The target is tropinone reductase I: MTALVTGGTRGIGHAVVEELAELGATVYTCSRNEEALNKCLQEWSVKGFKVNGCVCDVSSRPQRVKLIQNVSSAFHGKLNILVSSITPM

The starting antibody Fv, numbered sequentially along each chain: VH: EVQLVESGGGLIQPGGSLRLSCSASEFIPNSPLQTWVRQAPGKGLEWVSIIYGGGNIVYADSVKGRFSISRDDSRNTLYLQMNSLRAEDTAVYYCARLRLTPTPSGGIDYTLIWGQGTMVTVSS VL: QSALTQPPSASGSPGQSVTISCTGTRSDVRDLDYLSWYQQHPGKAPKLIISEASNRLSGVPARFSGSKSGNRASLTVSGLQTEDEADYYCSSDPDLDSVGVFGTGTKVTVL

Computed backbone of the complex, before any changes:
Amino acid sequence: MTALVTGGTRGIGHAVVEELAELGATVYTCSRNEEALNKCLQEWSVKGFKVNGCVCDVSSRPQRVKLIQNVSSAFHGKLNILVSSITPM
Amino acid sequence: EVQLVESGGGLIQPGGSLRLSCSASEFIPNSPLQTWVRQAPGKGLEWVSIIYGGGNIVYADSVKGRFSISRDDSRNTLYLQMNSLRAEDTAVYYCARLRLTPTPSGGIDYTLIWGQGTMVTVSS
Amino acid sequence: QSALTQPPSASGSPGQSVTISCTGTRSDVRDLDYLSWYQQHPGKAPKLIISEASNRLSGVPARFSGSKSGNRASLTVSGLQTEDEADYYCSSDPDLDSVGVFGTGTKVTVL
Repeated sequence: MTALVTGGTRGIGHAVVEELAELGATVYTCSRNEEALNKCLQEWSVKGFKVNGCVCDVSSRPQRVKLIQNVSSAFHGKLNILVSSITPM
Repeated sequence: EVQLVESGGGLIQPGGSLRLSCSASEFIPNSPLQTWVRQAPGKGLEWVSIIYGGGNIVYADSVKGRFSISRDDSRNTLYLQMNSLRAEDTAVYYCARLRLTPTPSGGIDYTLIWGQGTMVTVSS
Repeated sequence: QSALTQPPSASGSPGQSVTISCTGTRSDVRDLDYLSWYQQHPGKAPKLIISEASNRLSGVPARFSGSKSGNRASLTVSGLQTEDEADYYCSSDPDLDSVGVFGTGTKVTVL
């Protein structure tokens, strides 16, 4: 099971990433804050969670397009679950 | 539909203790976020405490050392132990839980499910 | 996090638009990426309607929209209806080391 969770480095998004990963999902996430993202990815790796991510400002259409391309590559074209609203343009 | 019901509110003197409970009508396993939010009469909302699915706990500075959040997953219940109560703790206390629900398109939505609140009055 | 300031009230006639601001301190501009909006009808619990500044939750009417710029987030209710009369709060999301902070609240009146 694969999932994309936007804004996963704090707040509600972080809680969602951990729940899905704990249930065995492979998760991709993003954040505008590179330092926070790297910290979270390291902590999740220590916990044995399968989480990757990239820096992305989801308010930017070009960055949303790139995010979807990165997710597609990481999941070999198979995304099962999308959490938070990203509408490809 | 899942409903949350708070209980344990009431009138108490300053320095006293109360334990609030929040029960759900249906089992909600592994809720990633459970919380207490309070609202003093005629005032705004205030986050009180949060317990995350992994067990991490956070408190507002105004209640640290006096309040303790906990959960009993086997009883599907969230608790707030309130000690050393003060007049400024007078409020309606709401519980809330994050719920993930599948969508028809195969994704997941989330929302917060809320109780209707229980009133705590701290007065001489 | 210090304070999220909102106007105490806003009003409009049915069918008009109302916009509510939520202003944070300059040092917390990035916190607006994780800002939520809550609606609270009198005597009822709050309801989360917008997350991540602009993400409308499922079941929330499309006339509600959120945005951010600088240290300010905004909630706009277009096509105002009588049932939109409620209190509205912005809030920073809770985090692993701190609870969130609710804004000061805005009472929306439908004229």

All structures and binding outcomes here are computed predictions, not measurements.

## Heavy-chain N30H + light-chain D93W

With heavy-chain N30H + light-chain D93W in place, predicted binding falls. In the parent sequence, heavy-chain N30 only grazes target E19, while light-chain D93 in CDR-L3 sits against target G11 and I12. An indole may be too bulky there, but the mutant has no reliable pose and either edit could be responsible. Neither is kept.

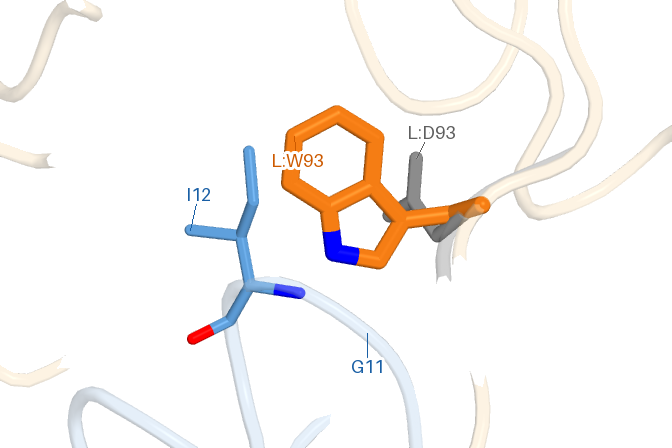
Light-chain D93W beside target G11 and I12, with the old side chain gray, the new one orange and target residues blue. Only one of the repeated predictions is pictured each time, with dashes for its possible hydrogen bonds; a bond that most other predictions lack is treated as absent in the text.

## Light-chain D95G

Versus the parent sequence, light-chain D95G is predicted to bind about equally well. Glycine gives up a CDR-L3 salt bridge and most of the contact with target R10. A new hydrogen bond from light-chain E52 to target S85 may compensate. The aspartate stays.

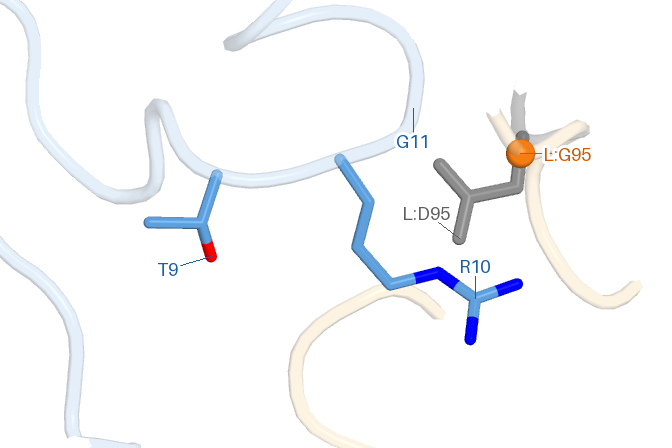
Light-chain D95G with target T9, R10 and G11.

## Light-chain D93I + L96T

Our calculations indicate that light-chain D93I + L96T disfavors complex formation. One edit replaces the carboxylate beside target G11 and I12 with a branched hydrocarbon, and the other shortens the leucine resting on target H14. No dependable pose emerges to show which matters, and both are dropped.

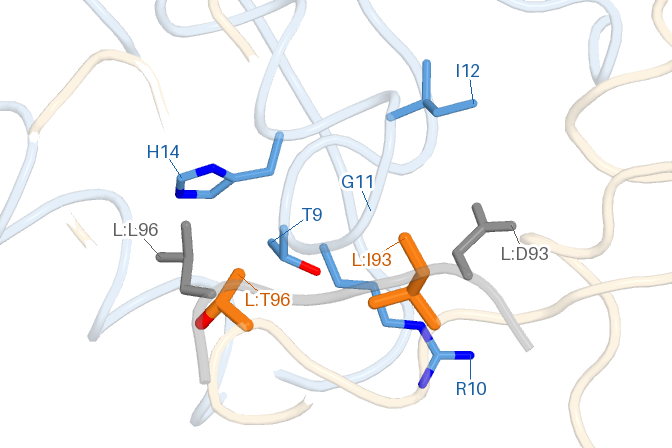
Light-chain D93I + L96T near target G11, I12 and H14.

## Heavy-chain N30S + I57T

Modeled next is heavy-chain N30S + I57T, which appears to leave binding unaffected. Serine brushes target E19 as asparagine does, and neither residue at heavy-chain 57 makes lasting contact. Both sites look peripheral, and the parent sequence stands.

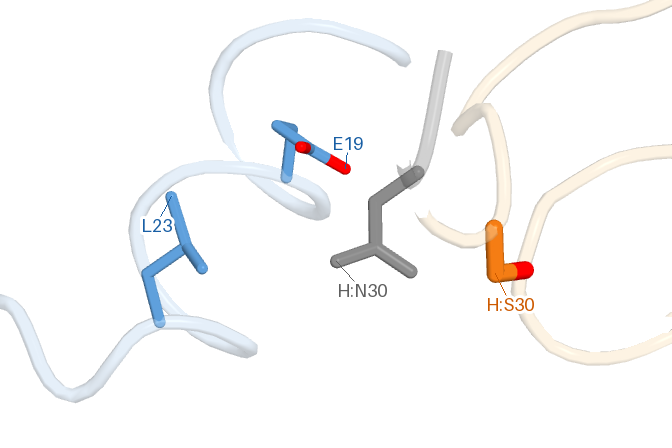
Heavy-chain N30S with target E19 and L23.

## Heavy-chain Y52V + light-chain D95T

For heavy-chain Y52V + light-chain D95T, the predicted effect on binding is unfavorable. The mutant lacks both the ring that lies against target A15 and the charge that pairs with target R10, and it cannot be placed reliably. Since light-chain D95G tolerates losing that charge, the missing ring or threonine's branched shape seems a likelier cause. Both edits are discarded.

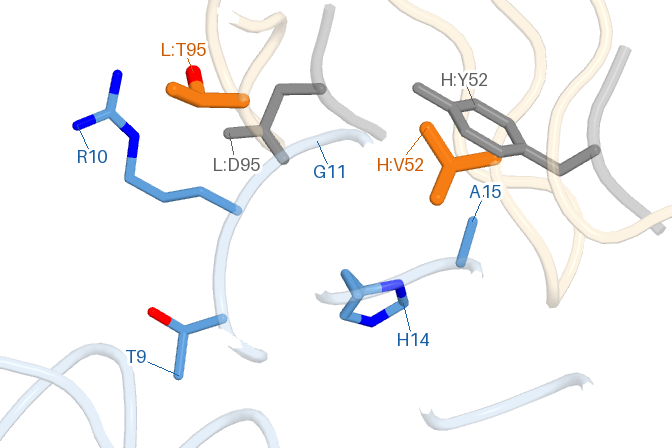
Heavy-chain Y52V + light-chain D95T near target R10, H14 and A15.

## Heavy-chain G106H

With heavy-chain G106H in place, computed binding stays level. This CDR-H3 glycine skims target N80 and I81, and histidine adds only a glancing touch on target L82. There seems to be room for a side chain but little for it to grip, and the edit is not retained.

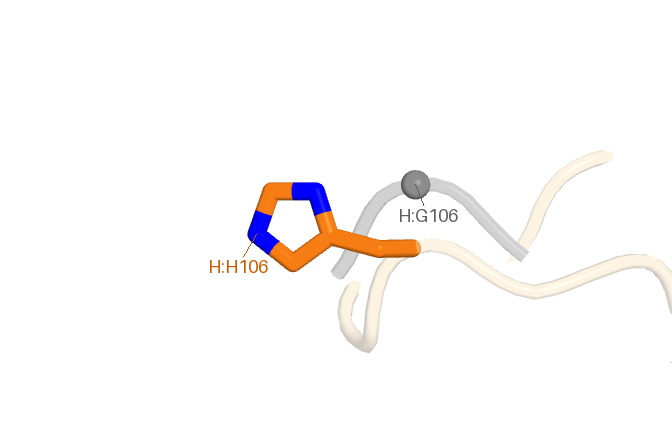
Heavy-chain G106H, with no target residue close enough to draw.

## Heavy-chain L98Y + light-chain D93N

Compared with the parent sequence, heavy-chain L98Y + light-chain D93N is expected to bind worse. Both original residues press on target I12, and the mutant's pose is uncertain. Tyrosine might crowd that spot, or the light chain might need its carboxylate. Every replacement of light-chain D93 so far accompanies a loss, though always with a second edit. The pair is set aside.

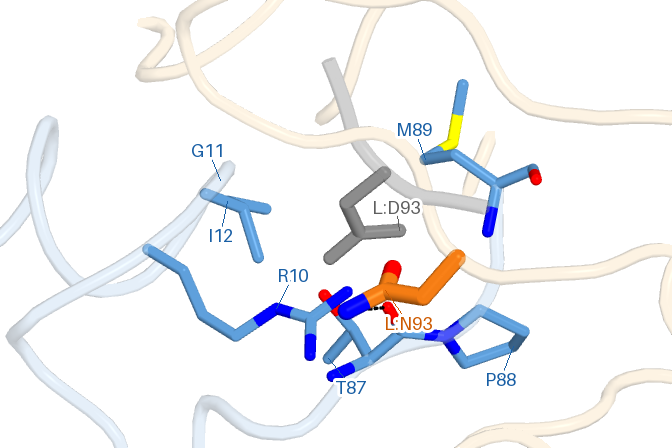
Light-chain D93N near target R10, G11 and I12.

## Heavy-chain L33V

The calculations indicate that heavy-chain L33V is neutral toward complex formation. Leucine in CDR-H1 just reaches target A15, whereas valine settles against target I12. Meanwhile, the backbone hydrogen bond between light-chain P94 and target G11 disappears, perhaps canceling the gain. Leucine remains.

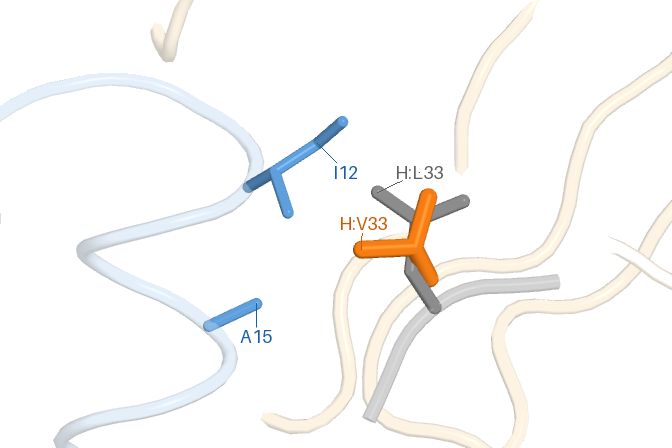
Heavy-chain L33V with target I12 and A15.

## Heavy-chain Y110A + light-chain E52T

As modeled, heavy-chain Y110A + light-chain E52T appears to leave binding much the same. Alanine surrenders the ring's packing against target I12 and V83 and only grazes target V16. Threonine, replacing a loosely engaged glutamate, meets target S85 and hydrogen-bonds to its backbone, while heavy-chain L100 picks up target E19. These gains plausibly offset the lost ring. Neither edit goes forward.

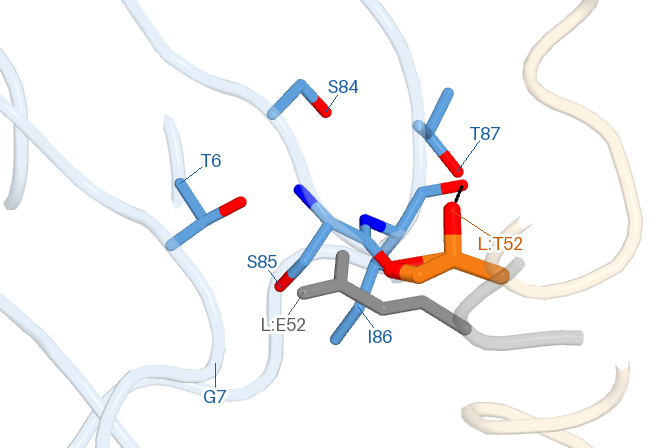
Light-chain E52T near target T6, G7, S84 and S85.

## Heavy-chain P29K + G107Y

The predicted effect of heavy-chain P29K + G107Y on binding is neutral. Heavy-chain position 29 makes no stable contact either way. The tyrosine lies against target L82 and P88, where glycine hardly reaches the former, so the contacts do not explain the lack of benefit. The parent sequence is unchanged.

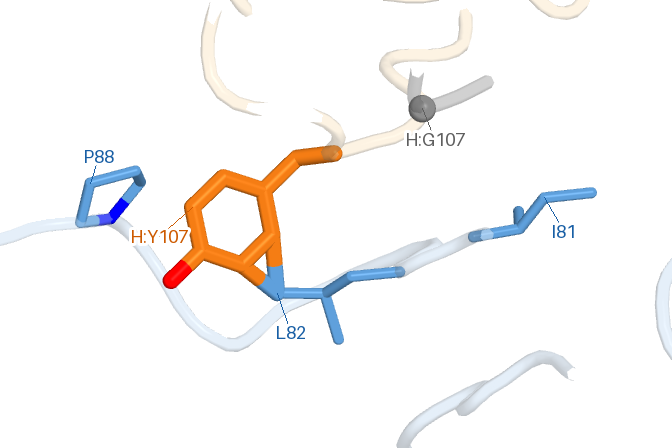
Heavy-chain G107Y with target I81, L82 and P88.

## Light-chain D95W

With light-chain D95W in place, modeled binding falls. The acidic partner of target R10 is gone, and no trustworthy pose remains. Because glycine is tolerated here, I suspect tryptophan's bulk more than the lost charge. The edit is dropped.

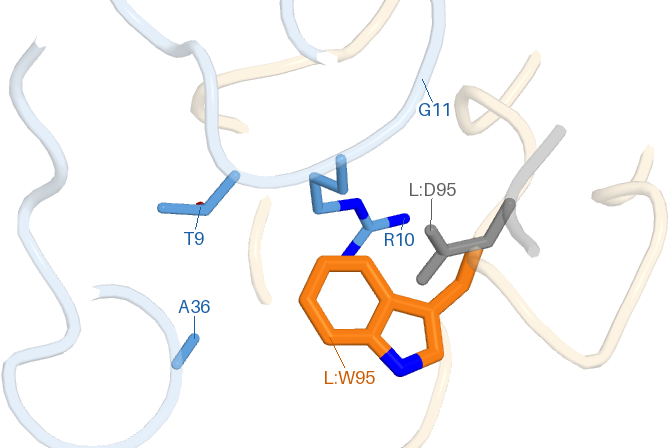
Light-chain D95W near target T9, R10 and G11.

## Heavy-chain G53R + light-chain E52Y

Versus the parent sequence, heavy-chain G53R + light-chain E52Y is predicted to bind better. Arginine reaches from CDR-H2 to form a salt bridge with target E19, where glycine has no steady contact. In CDR-L2, tyrosine turns glutamate's faint touches into packing against target T6, G7 and V58, a largely uncharged patch that should suit a ring.

Elsewhere, heavy-chain L100 and Y110 gain target L20 and V16 respectively, light-chain N55 hydrogen-bonds to target T6, and heavy-chain Y52 leaves target A15. The credit cannot be divided, and both edits enter the parent sequence.

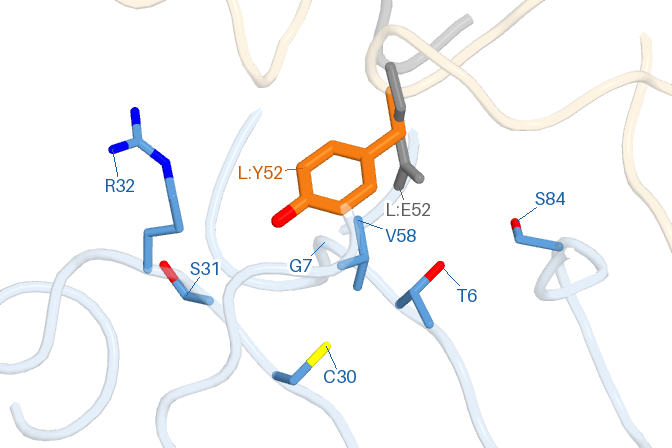
Light-chain E52Y near target T6, G7 and V58.

## Heavy-chain Y110M + light-chain Y52D

Our calculations indicate that heavy-chain Y110M + light-chain Y52D strongly disfavors complex formation. Two rings go at once, the first from target I12, V16 and V83 and the second from target T6, G7 and V58, leaving no reliable pose. The earlier tolerance of heavy-chain Y110A hints that the short, charged aspartate is the larger problem, though that comes from a different background. Both tyrosines stay.

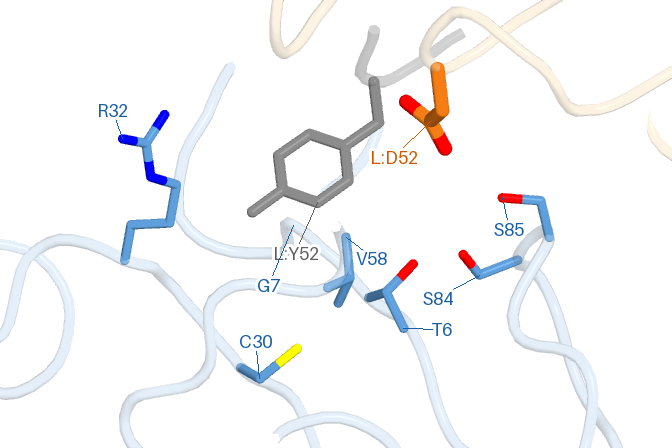
Light-chain Y52D near target T6, G7 and V58.

## Heavy-chain Y52R + light-chain Y34F

Modeled here is heavy-chain Y52R + light-chain Y34F, and it appears to enhance binding. Arginine replaces a now disengaged tyrosine and lightly touches target G11 and A15. Phenylalanine in CDR-L1 preserves the packing against target G7 and R10 but loses the hydrogen bond to target T9. These contacts do not readily explain the gain. Both edits are carried forward.

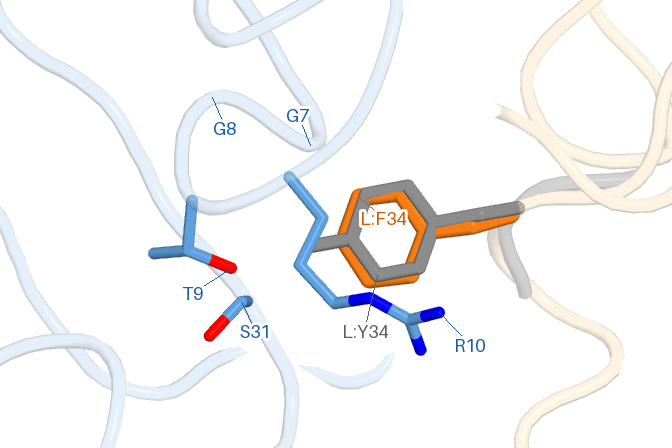
Light-chain Y34F near target G7, T9 and R10.

## Heavy-chain P32S

For heavy-chain P32S, the computed effect on binding is favorable. Proline simply leans on target E19, whereas serine offers a hydroxyl and a free backbone NH. It nestles against target A15 and E19, hydrogen-bonding to the former's backbone and, through both side chain and backbone, to the latter.

Heavy-chain R52 also engages this helix, with a hydrogen bond to target H14, packing against A15 and a salt bridge to E18. The polar network probably outweighs the contacts that heavy-chain L98 and L100 lose with target I12 and V16. Serine joins the parent sequence.

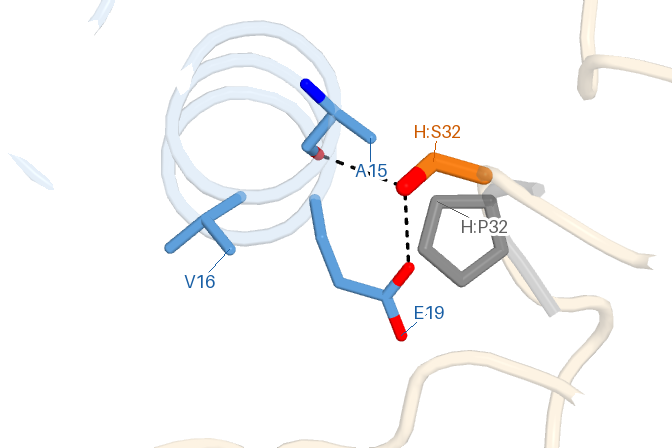
Heavy-chain P32S with target A15, V16 and E19.

## Light-chain D33W

With light-chain D33W in place, predicted binding falls sharply. Aspartate forms a salt bridge with target R32, whereas tryptophan lies against target V58 and S59. Heavy-chain R52 also loses its hold on target H14, A15 and E18. New hydrogen bonds to the target backbone apparently cannot make up for these losses, and aspartate is retained.

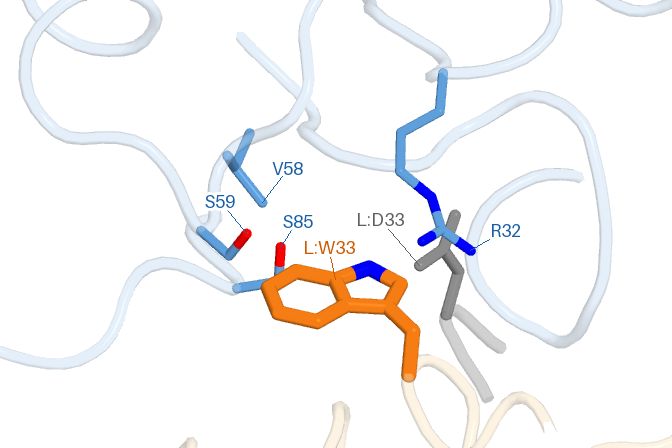
Light-chain D33W near target R32, V58 and S59.

## Heavy-chain R53D

Relative to the parent sequence, heavy-chain R53D is expected to bind about as well. It removes the salt bridge to target E19 and puts a negative charge near target E22, both of which ought to cost something. A new hydrogen bond from light-chain N55 to target S84 may help, or the bridge may contribute little in this background. Arginine stays.

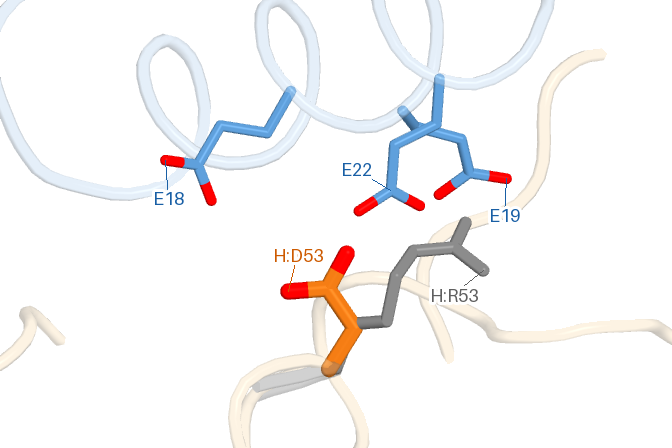
Heavy-chain R53D with target E18, E19 and E22.

## Heavy-chain R52Y + light-chain Y52E

The calculations indicate that heavy-chain R52Y + light-chain Y52E greatly disfavors complex formation. With these starting residues restored, the heavy-chain site releases target H14, A15 and E18, and the light-chain site trades target T6, G7 and V58 for a faint touch on S84. The pose shifts, and contacts recovered by CDR-H3 and CDR-L3 seem insufficient to compensate. The two effects cannot be separated, and neither edit is kept.

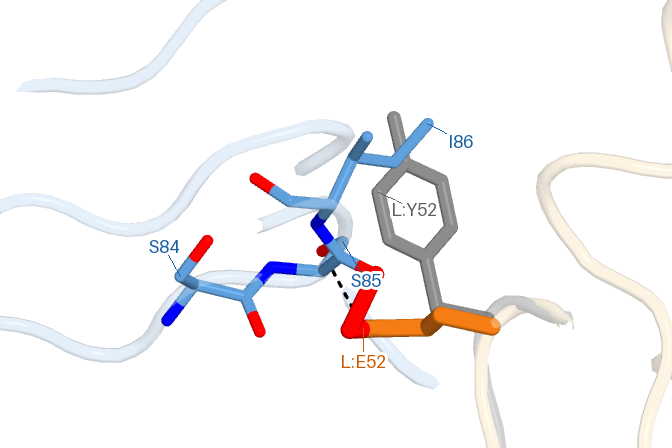
Light-chain Y52E near target S84, S85 and I86, with the old binder laid onto the new pose.

## What the target wants

The best design carries heavy-chain P32S + Y52R + G53R and light-chain Y34F + E52Y, and is predicted to bind far better than the start: VH: EVQLVESGGGLIQPGGSLRLSCSASEFIPNSSLQTWVRQAPGKGLEWVSIIRRGGNIVYADSVKGRFSISRDDSRNTLYLQMNSLRAEDTAVYYCARLRLTPTPSGGIDYTLIWGQGTMVTVSS VL: QSALTQPPSASGSPGQSVTISCTGTRSDVRDLDFLSWYQQHPGKAPKLIISYASNRLSGVPARFSGSKSGNRASLTVSGLQTEDEADYYCSSDPDLDSVGVFGTGTKVTVL

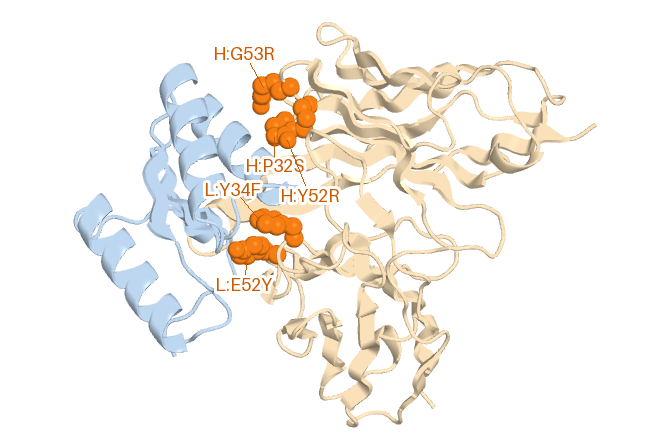
The final complex, with the target pale blue, the binder pale orange and side chains that differ from the start as orange spheres.

Along the target helix from I12 to E22, the predictions favor a small hydrogen-bonding residue at heavy-chain 32, where serine is the only gain isolated to one edit, and a long cation at heavy-chain 52. Charge at heavy-chain 53 seems to matter little. Heavy-chain L98, L100 and Y110 supply hydrophobic packing along the helix, with I108 against the target strand at I81.

On the light chain, the predictions favor aromatic rings at 52, against target T6, G7 and V58, and at 34, against target G7 and R10. They also favor keeping light-chain D33 opposite target R32 and, less certainly, light-chain D93 beside target G11 and I12. They argue against tryptophan at light-chain 33 or 95 and, on the evidence of paired edits, against an acid at light-chain 52.